# Fitting a nanobody to a helical face of 4a-hydroxytetrahydrobiopterin dehydratase

A helical surface that mixes small apolar side chains with charges of both signs poses a double problem: a binder must cover the hydrocarbon without stranding the polar groups beside it. Such a site, on a betaproteobacterial 4a-hydroxytetrahydrobiopterin dehydratase, was approached with a 125-residue nanobody. All structures were modelled, and every gain, loss or tie was estimated by computation rather than measured.

Target sequence: MAEFSGEWSVQKRPPRLARRYEFASYGATRGFLDDLAALSEQLGCYPDLNFARTHVNVSLGMNGEEPGTMERDFAMAADAIATRHAS

Starting nanobody: QVQLQESGGGLVQAGGSLRLSCAASGRTSFINAMGWFRQAPGKEREFVATINLRDGITYYTDSVKGRFTISRDNAKNTVYLQMNSLKPDDTAVYYCAAGPLWTDKVRRESAYDYWGQGTQVTVSS

Predicted complex (target, then binder):
Amino acid sequence: MAEFSGEWSVQKRPPRLARRYEFASYGATRGFLDDLAALSEQLGCYPDLNFARTHVNVSLGMNGEEPGTMERDFAMAADAIATRHAS
Amino acid sequence: QVQLQESGGGLVQAGGSLRLSCAASGRTSFINAMGWFRQAPGKEREFVATINLRDGITYYTDSVKGRFTISRDNAKNTVYLQMNSLKPDDTAVYYCAAGPLWTDKVRRESAYDYWGQGTQVTVSS
Repeated sequence: MAEFSGEWSVQKRPPRLARRYEFASYGATRGFLDDLAALSEQLGCYPDLNFARTHVNVSLGMNGEEPGTMERDFAMAADAIATRHAS
Repeated sequence: QVQLQESGGGLVQAGGSLRLSCAASGRTSFINAMGWFRQAPGKEREFVATINLRDGITYYTDSVKGRFTISRDNAKNTVYLQMNSLKPDDTAVYYCAAGPLWTDKVRRESAYDYWGQGTQVTVSS
């Protein structure tokens, strides 16, 4: 089955992998963003982010029509990190 | 998606040695921190050792330094805890833990998102 949440969408024009996350509080949203920054430095993968007080939209450029290893790794890590902030 | 299975626990005399293994299965390519925690009866689970899977940096709790060694076999997606000079105070259930981030918080349980079911280590006098 899918390696990351089905809430990630694969977009084609331009090719991108994207997901929206929602959180119960500003603190949870901020904690998620801090962890995403650490993840980006660790993987060398820097998504475009659009966020507000209680949500984050994450968008990764892809080199082809399907996610590569780095995009898959980022997506799976981001999903795990989001789960720890879901309170 | 990620499952961890510990093995290698058992009963051993004080001064003896055991080697614990933790095999990770599923989609593991995004995991960057793996480590060991332990819980003795009636106590909170405590940090033992952790290893950064990309660069091999390790941390140990003070009470096990010089006696325990954490290591990784990348080809097998497995980490090991070699436990030498075991003491009765080392008696506990040992849990493998894994997560995607290596930060200054890797000694804390909250840094790990995946956990094994634990393996019992009993050190007798």

Numbering runs sequentially along each chain, not by an antibody scheme. Initially, the binder's CDR1 lay against target residues E3, Q42, D73, M76 and A77, while CDR3 reached D35, A38, L39, Q42, A77, A80, I81 and R84. Each step mutated the parent sequence, meaning the best design so far.

## S29N + L101H

S29N + L101H underperformed the parent sequence in silico by a wide margin. In the parent, S29 of CDR1 hydrogen-bonded to the target's D73, and L101 of CDR3 rested against D35, A38, L39 and I81. The variant could not be placed reliably. Polar histidine may have suited that largely apolar patch poorly, although asparagine could share the blame.

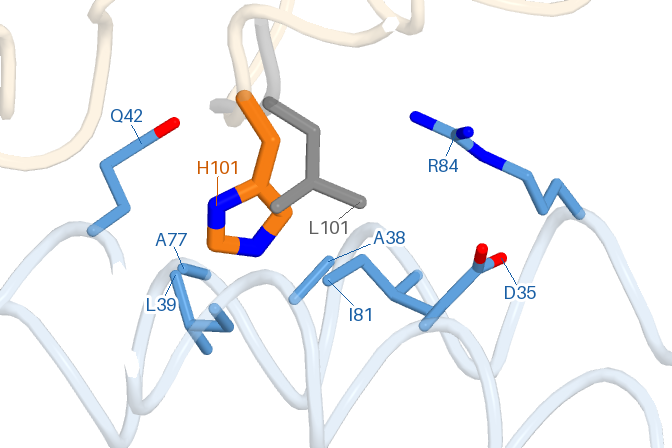
L101H laid onto the earlier design's pose near D35, A38, L39 and I81, with the old side chain gray, the new one orange and target residues blue. Here and below, any dashes link polar atoms that lie close in one sampled model; the discussion ignores those that don't recur across predictions.

## F30M + Y114Q

The F30M + Y114Q variant also fell far behind. The binder's F30 had covered target residues D73, M76 and A77, and Y114 had leaned on A80. No dependable pose emerged. Exchanging rigid rings for flexible chains plausibly cost packing, but the mutations could not be separated.

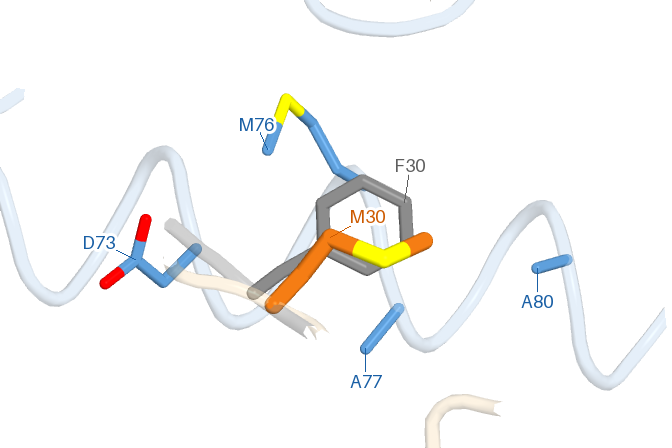
F30M beside target residues D73, M76, A77 and A80.

## N32F + A111G

N32F + A111G outperformed the parent in silico and replaced it. In CDR1, F32 gave up asparagine's hydrogen bond to the target's Q42 but still packed against that residue. In CDR3, G111 kept the backbone hydrogen bond to the target's R84. A broader apolar surface or a freer backbone could account for the gain.

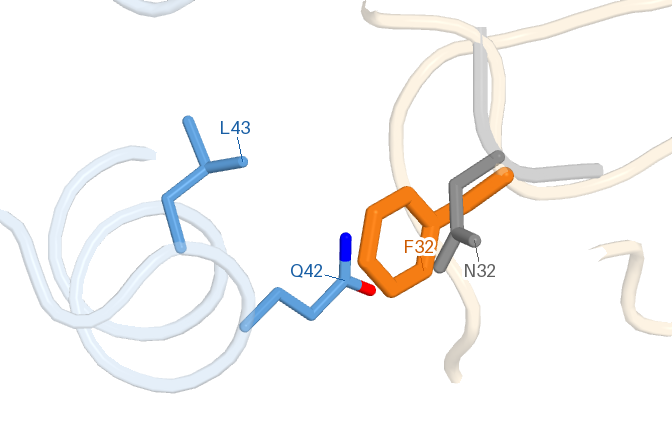
N32F beside target residues Q42 and L43.

## F30Y + P100V

With F30Y + P100V, the design outperformed its parent, and both mutations were carried forward. Y30 covered the same target residues as phenylalanine. In CDR3, V100 retained proline's backbone hydrogen bond to Q42 and its contact with A77 and I81, while also reaching A80. Branched valine may have fitted better over these small alanines. Elsewhere, the binder's R27 gained a hydrogen bond to the backbone of T69, and its D113 lost packing against R84.

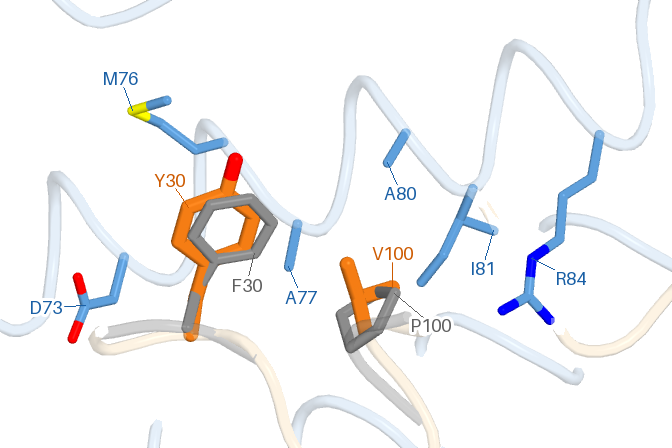
P100V and F30Y near target residues D73, M76, A77, A80 and I81.

## T103D + K105R

T103D + K105R outperformed the parent in silico and became the new parent sequence. Neither CDR3 position had previously held a steady contact. R105 now formed a salt bridge with the target's D35, although it approached the like-charged R84, and D103 sat close to the like-charged D35. The new bridge may have outweighed these repulsions, but neither mutation was tested alone.

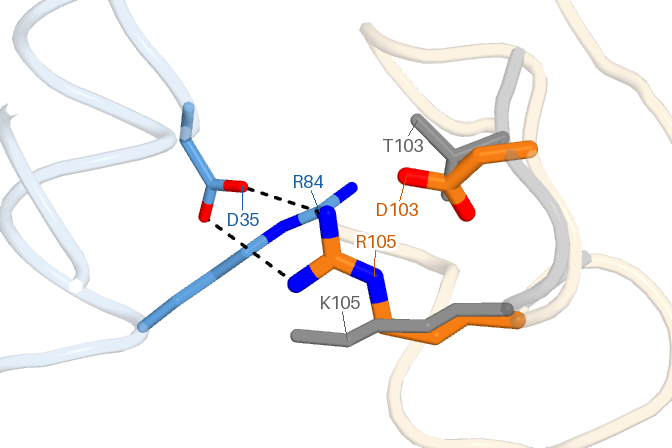
K105R and T103D near target residues D35 and R84.

## Y30F + S110T

Y30F + S110T performed on a par with the parent, which was retained. The restored phenylalanine still covered the target's D73, M76 and A77, while T110 in CDR3, like serine, only grazed R84. The binder's R27 picked up contact with M76. The tyrosine hydroxyl thus seemed dispensable, hinting that valine had contributed more to the earlier gain.

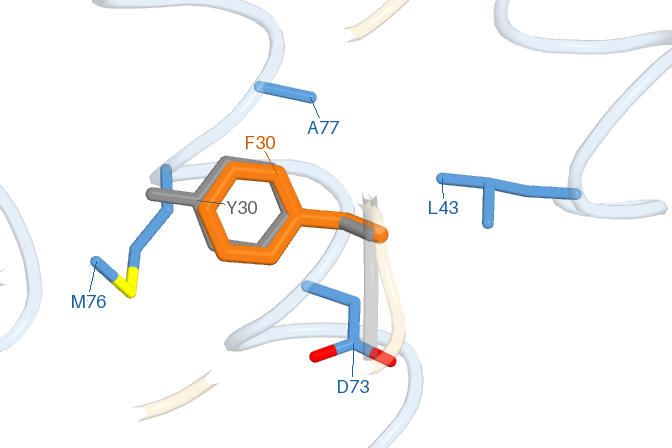
Y30F beside target residues L43, D73, M76 and A77.

## R27F + F32W

For R27F + F32W, performance was essentially unchanged, and the parent stayed. R27 in CDR1 had formed salt bridges with the target's E3 and D73, hydrogen-bonded to T69 and lain against R72. F27 instead packed on E3 and M76. W32 touched Q42 and L43, as F32 by then did. Apolar contact may have compensated for the lost ion pairs, which often contribute little when exposed to water.

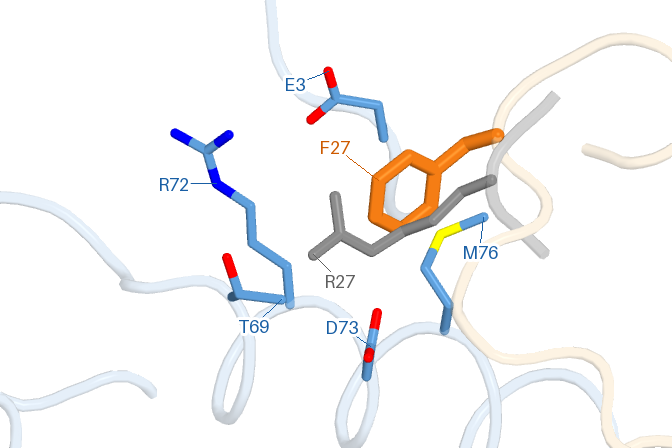
R27F among target residues E3, T69, R72, D73 and M76.

## S29K + D113Y

S29K + D113Y underperformed severely in silico. Despite its complementary charge, K29 scarcely reached the target's D73, to which serine had hydrogen-bonded. Y113 in CDR3 lay against A80, I81 and R84 but forfeited aspartate's salt bridge with R84, and the binder's G111 lost its hydrogen bond to that arginine. Added packing, including R27 against M76, apparently did not replace these polar links.

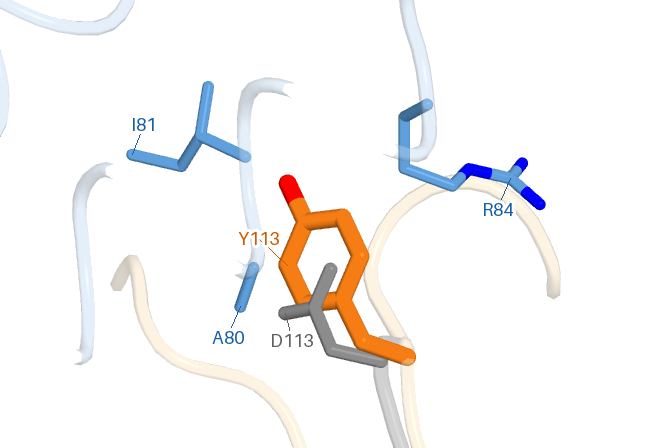
D113Y beside target residues A80, I81 and R84.

## G99D + R105P

A large drop followed G99D + R105P. Proline abolished the salt bridge to the target's D35 and held no lasting contact, while D99 in CDR3, like glycine, only skirted R84. The binder's F32 also lost touch with L43. Besides the missing bridge, adding a proline and removing a glycine may have distorted the loop.

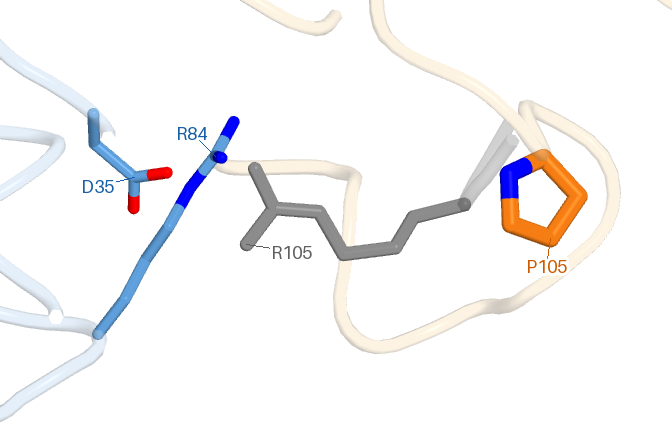
R105P near target residues D35 and R84.

## L101K + R105E

The L101K + R105E variant underperformed its parent markedly. K101 formed a salt bridge with the target's D35 and still touched I81, but it abandoned A38 and L39 and brought positive charge near R84. E105 made no steady contact. Moving the bridge to position 101 thus appeared a poor exchange for leucine's apolar coverage.

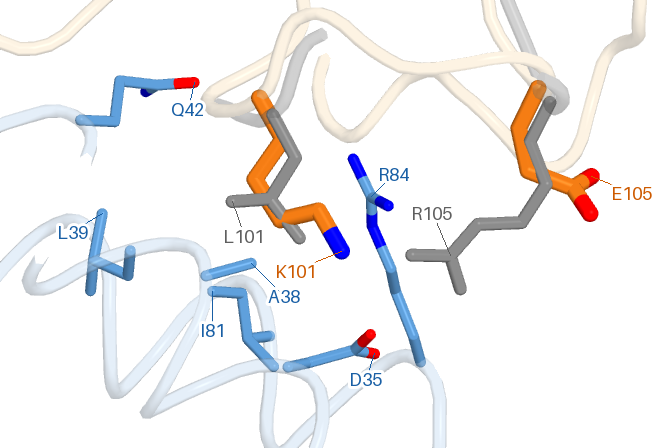
L101K and R105E near target residues D35, A38, L39, I81 and R84.

## Y30K + Y114R

In silico, Y30K + Y114R trailed far behind the parent. K30 kept the target's M76 but lost D73 and A77, and R114 lacked even tyrosine's by then marginal contact with M76 and A80. The binder's R27 traded its hydrogen bond to T69 for contact with M76. As with methionine, a flexible chain at position 30 seemed an inadequate substitute for a ring, though position 114 had changed both times.

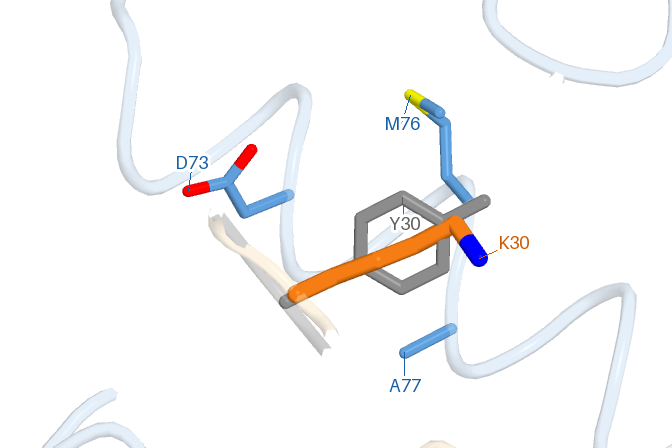
Y30K beside target residues D73, M76 and A77.

## G99E + D113E

G99E + D113E underperformed by a large margin. E113 preserved the contact with the target's A80 and the salt bridge to R84, whereas E99 remained peripheral to R84. The binder's Y114 settled onto A80, but V100 and L101 both lost I81. The larger side chains may have shifted CDR3 off this isoleucine.

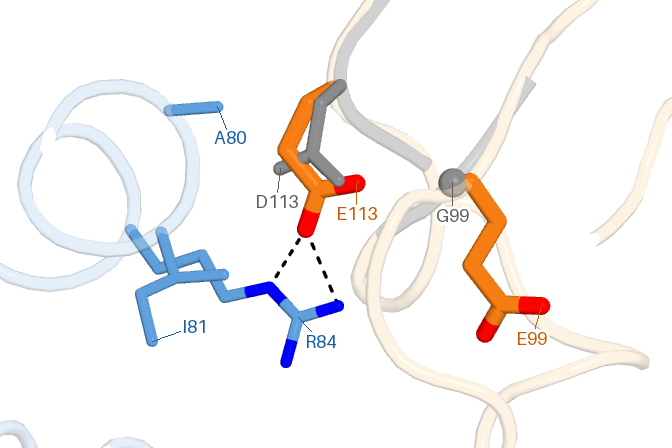
D113E and G99E near target residues A80, I81 and R84.

## G99D + G111Q

Combining G99D + G111Q left the design far below its parent. D99 this time formed a salt bridge with the target's R84, and Q111 maintained the backbone hydrogen bond to it. These contacts did not explain the decline. One or both glycines may have permitted a loop shape that larger residues strained.

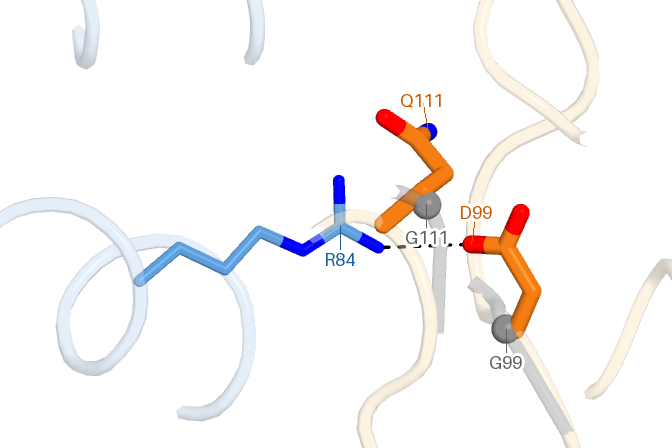
G111Q and G99D near target residue R84.

## W102D + Y112F

W102D + Y112F underperformed in silico, plainly but less steeply. In CDR3, D102 kept the backbone hydrogen bond to the target's Q42, and F112, like tyrosine, only brushed R84. With contacts unchanged, the cause was unclear; tryptophan's bulk or the tyrosine hydroxyl may have supported the loop itself.

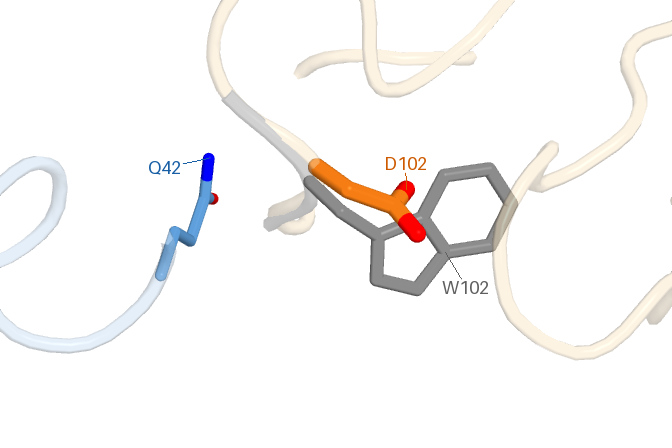
W102D beside target residue Q42.

## L101A + R105K

The parent far outperformed L101A + R105K. K105 preserved both the salt bridge with the target's D35 and the proximity to R84. A101, however, lost leucine's packing on D35, A38, L39 and I81 and made only glancing contact with Q42 and R84. Truncating leucine was therefore the likelier cause, consistent with the histidine and lysine variants.

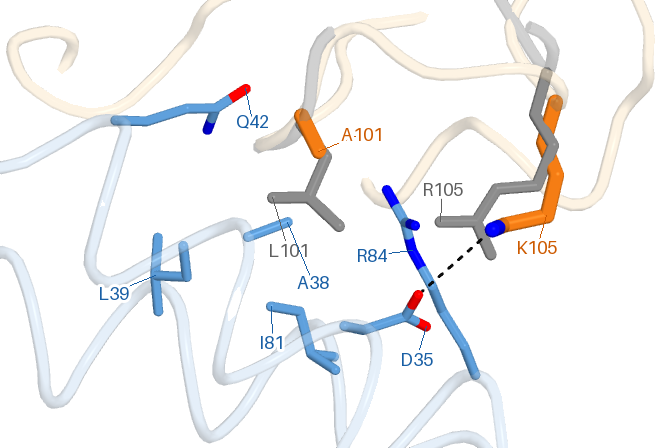
L101A and R105K near target residues D35, A38, L39, Q42, I81 and R84.

## D113Y + Y114L

D113Y + Y114L underperformed heavily in silico. Y113 touched the target's A80 but made no salt bridge with R84, and the binder's G111 again lost its hydrogen bond there. L114 found no stable partner, while R27 gained contact with M76. The repeated pattern suggested that tyrosine at 113 disrupted the polar network around R84.

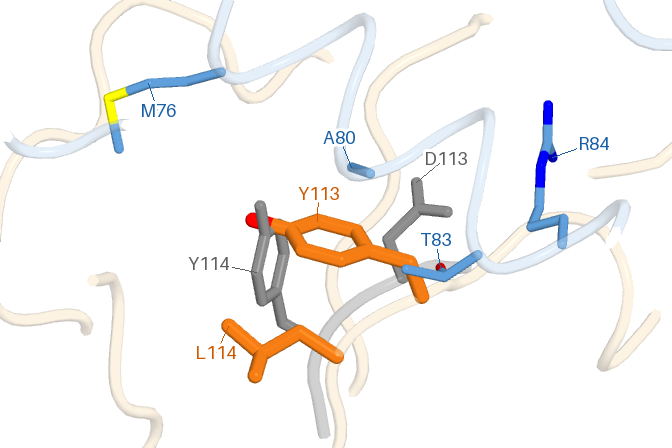
D113Y and Y114L near target residues M76, A80, T83 and R84.

## The resulting design and the demands of the site

The best design carried F30Y + N32F + P100V + T103D + K105R + A111G. It far outperformed the starting nanobody in silico, and its interface was predicted with confidence.

Final nanobody: QVQLQESGGGLVQAGGSLRLSCAASGRTSYIFAMGWFRQAPGKEREFVATINLRDGITYYTDSVKGRFTISRDNAKNTVYLQMNSLKPDDTAVYYCAAGVLWDDRVRRESGYDYWGQGTQVTVSS

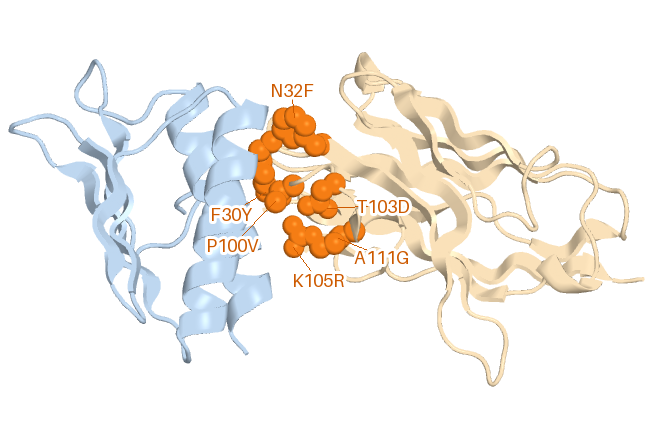
The whole final complex, with the target pale blue, the binder pale orange and side chains that differ from the start shown as orange spheres.

The predictions favored an apolar centre, although paired mutations left individual contributions uncertain. In CDR3, this meant leucine at 101 against the target's A38, L39 and I81, and valine at 100 over A77, A80 and I81. In CDR1, it meant tyrosine or phenylalanine at 30 over M76 and A77, and phenylalanine or tryptophan at 32 against Q42 and L43.

Around this centre, they favored serine at 29 for the target's D73, arginine at 105 for D35 and aspartate at 113 for R84, with backbone hydrogen bonds from 100 and 102 to Q42 and from 111 to R84. Position 27 appeared to accept arginine or phenylalanine.

The predictions weighed against polar or short residues at 101, flexible chains at 30, longer residues at 29 or 113 and acids at 99. Variants that replaced W102, G111 or Y114 also fared worse. Salt bridges at this site appeared useful only while the packing and the shape of CDR3 were preserved.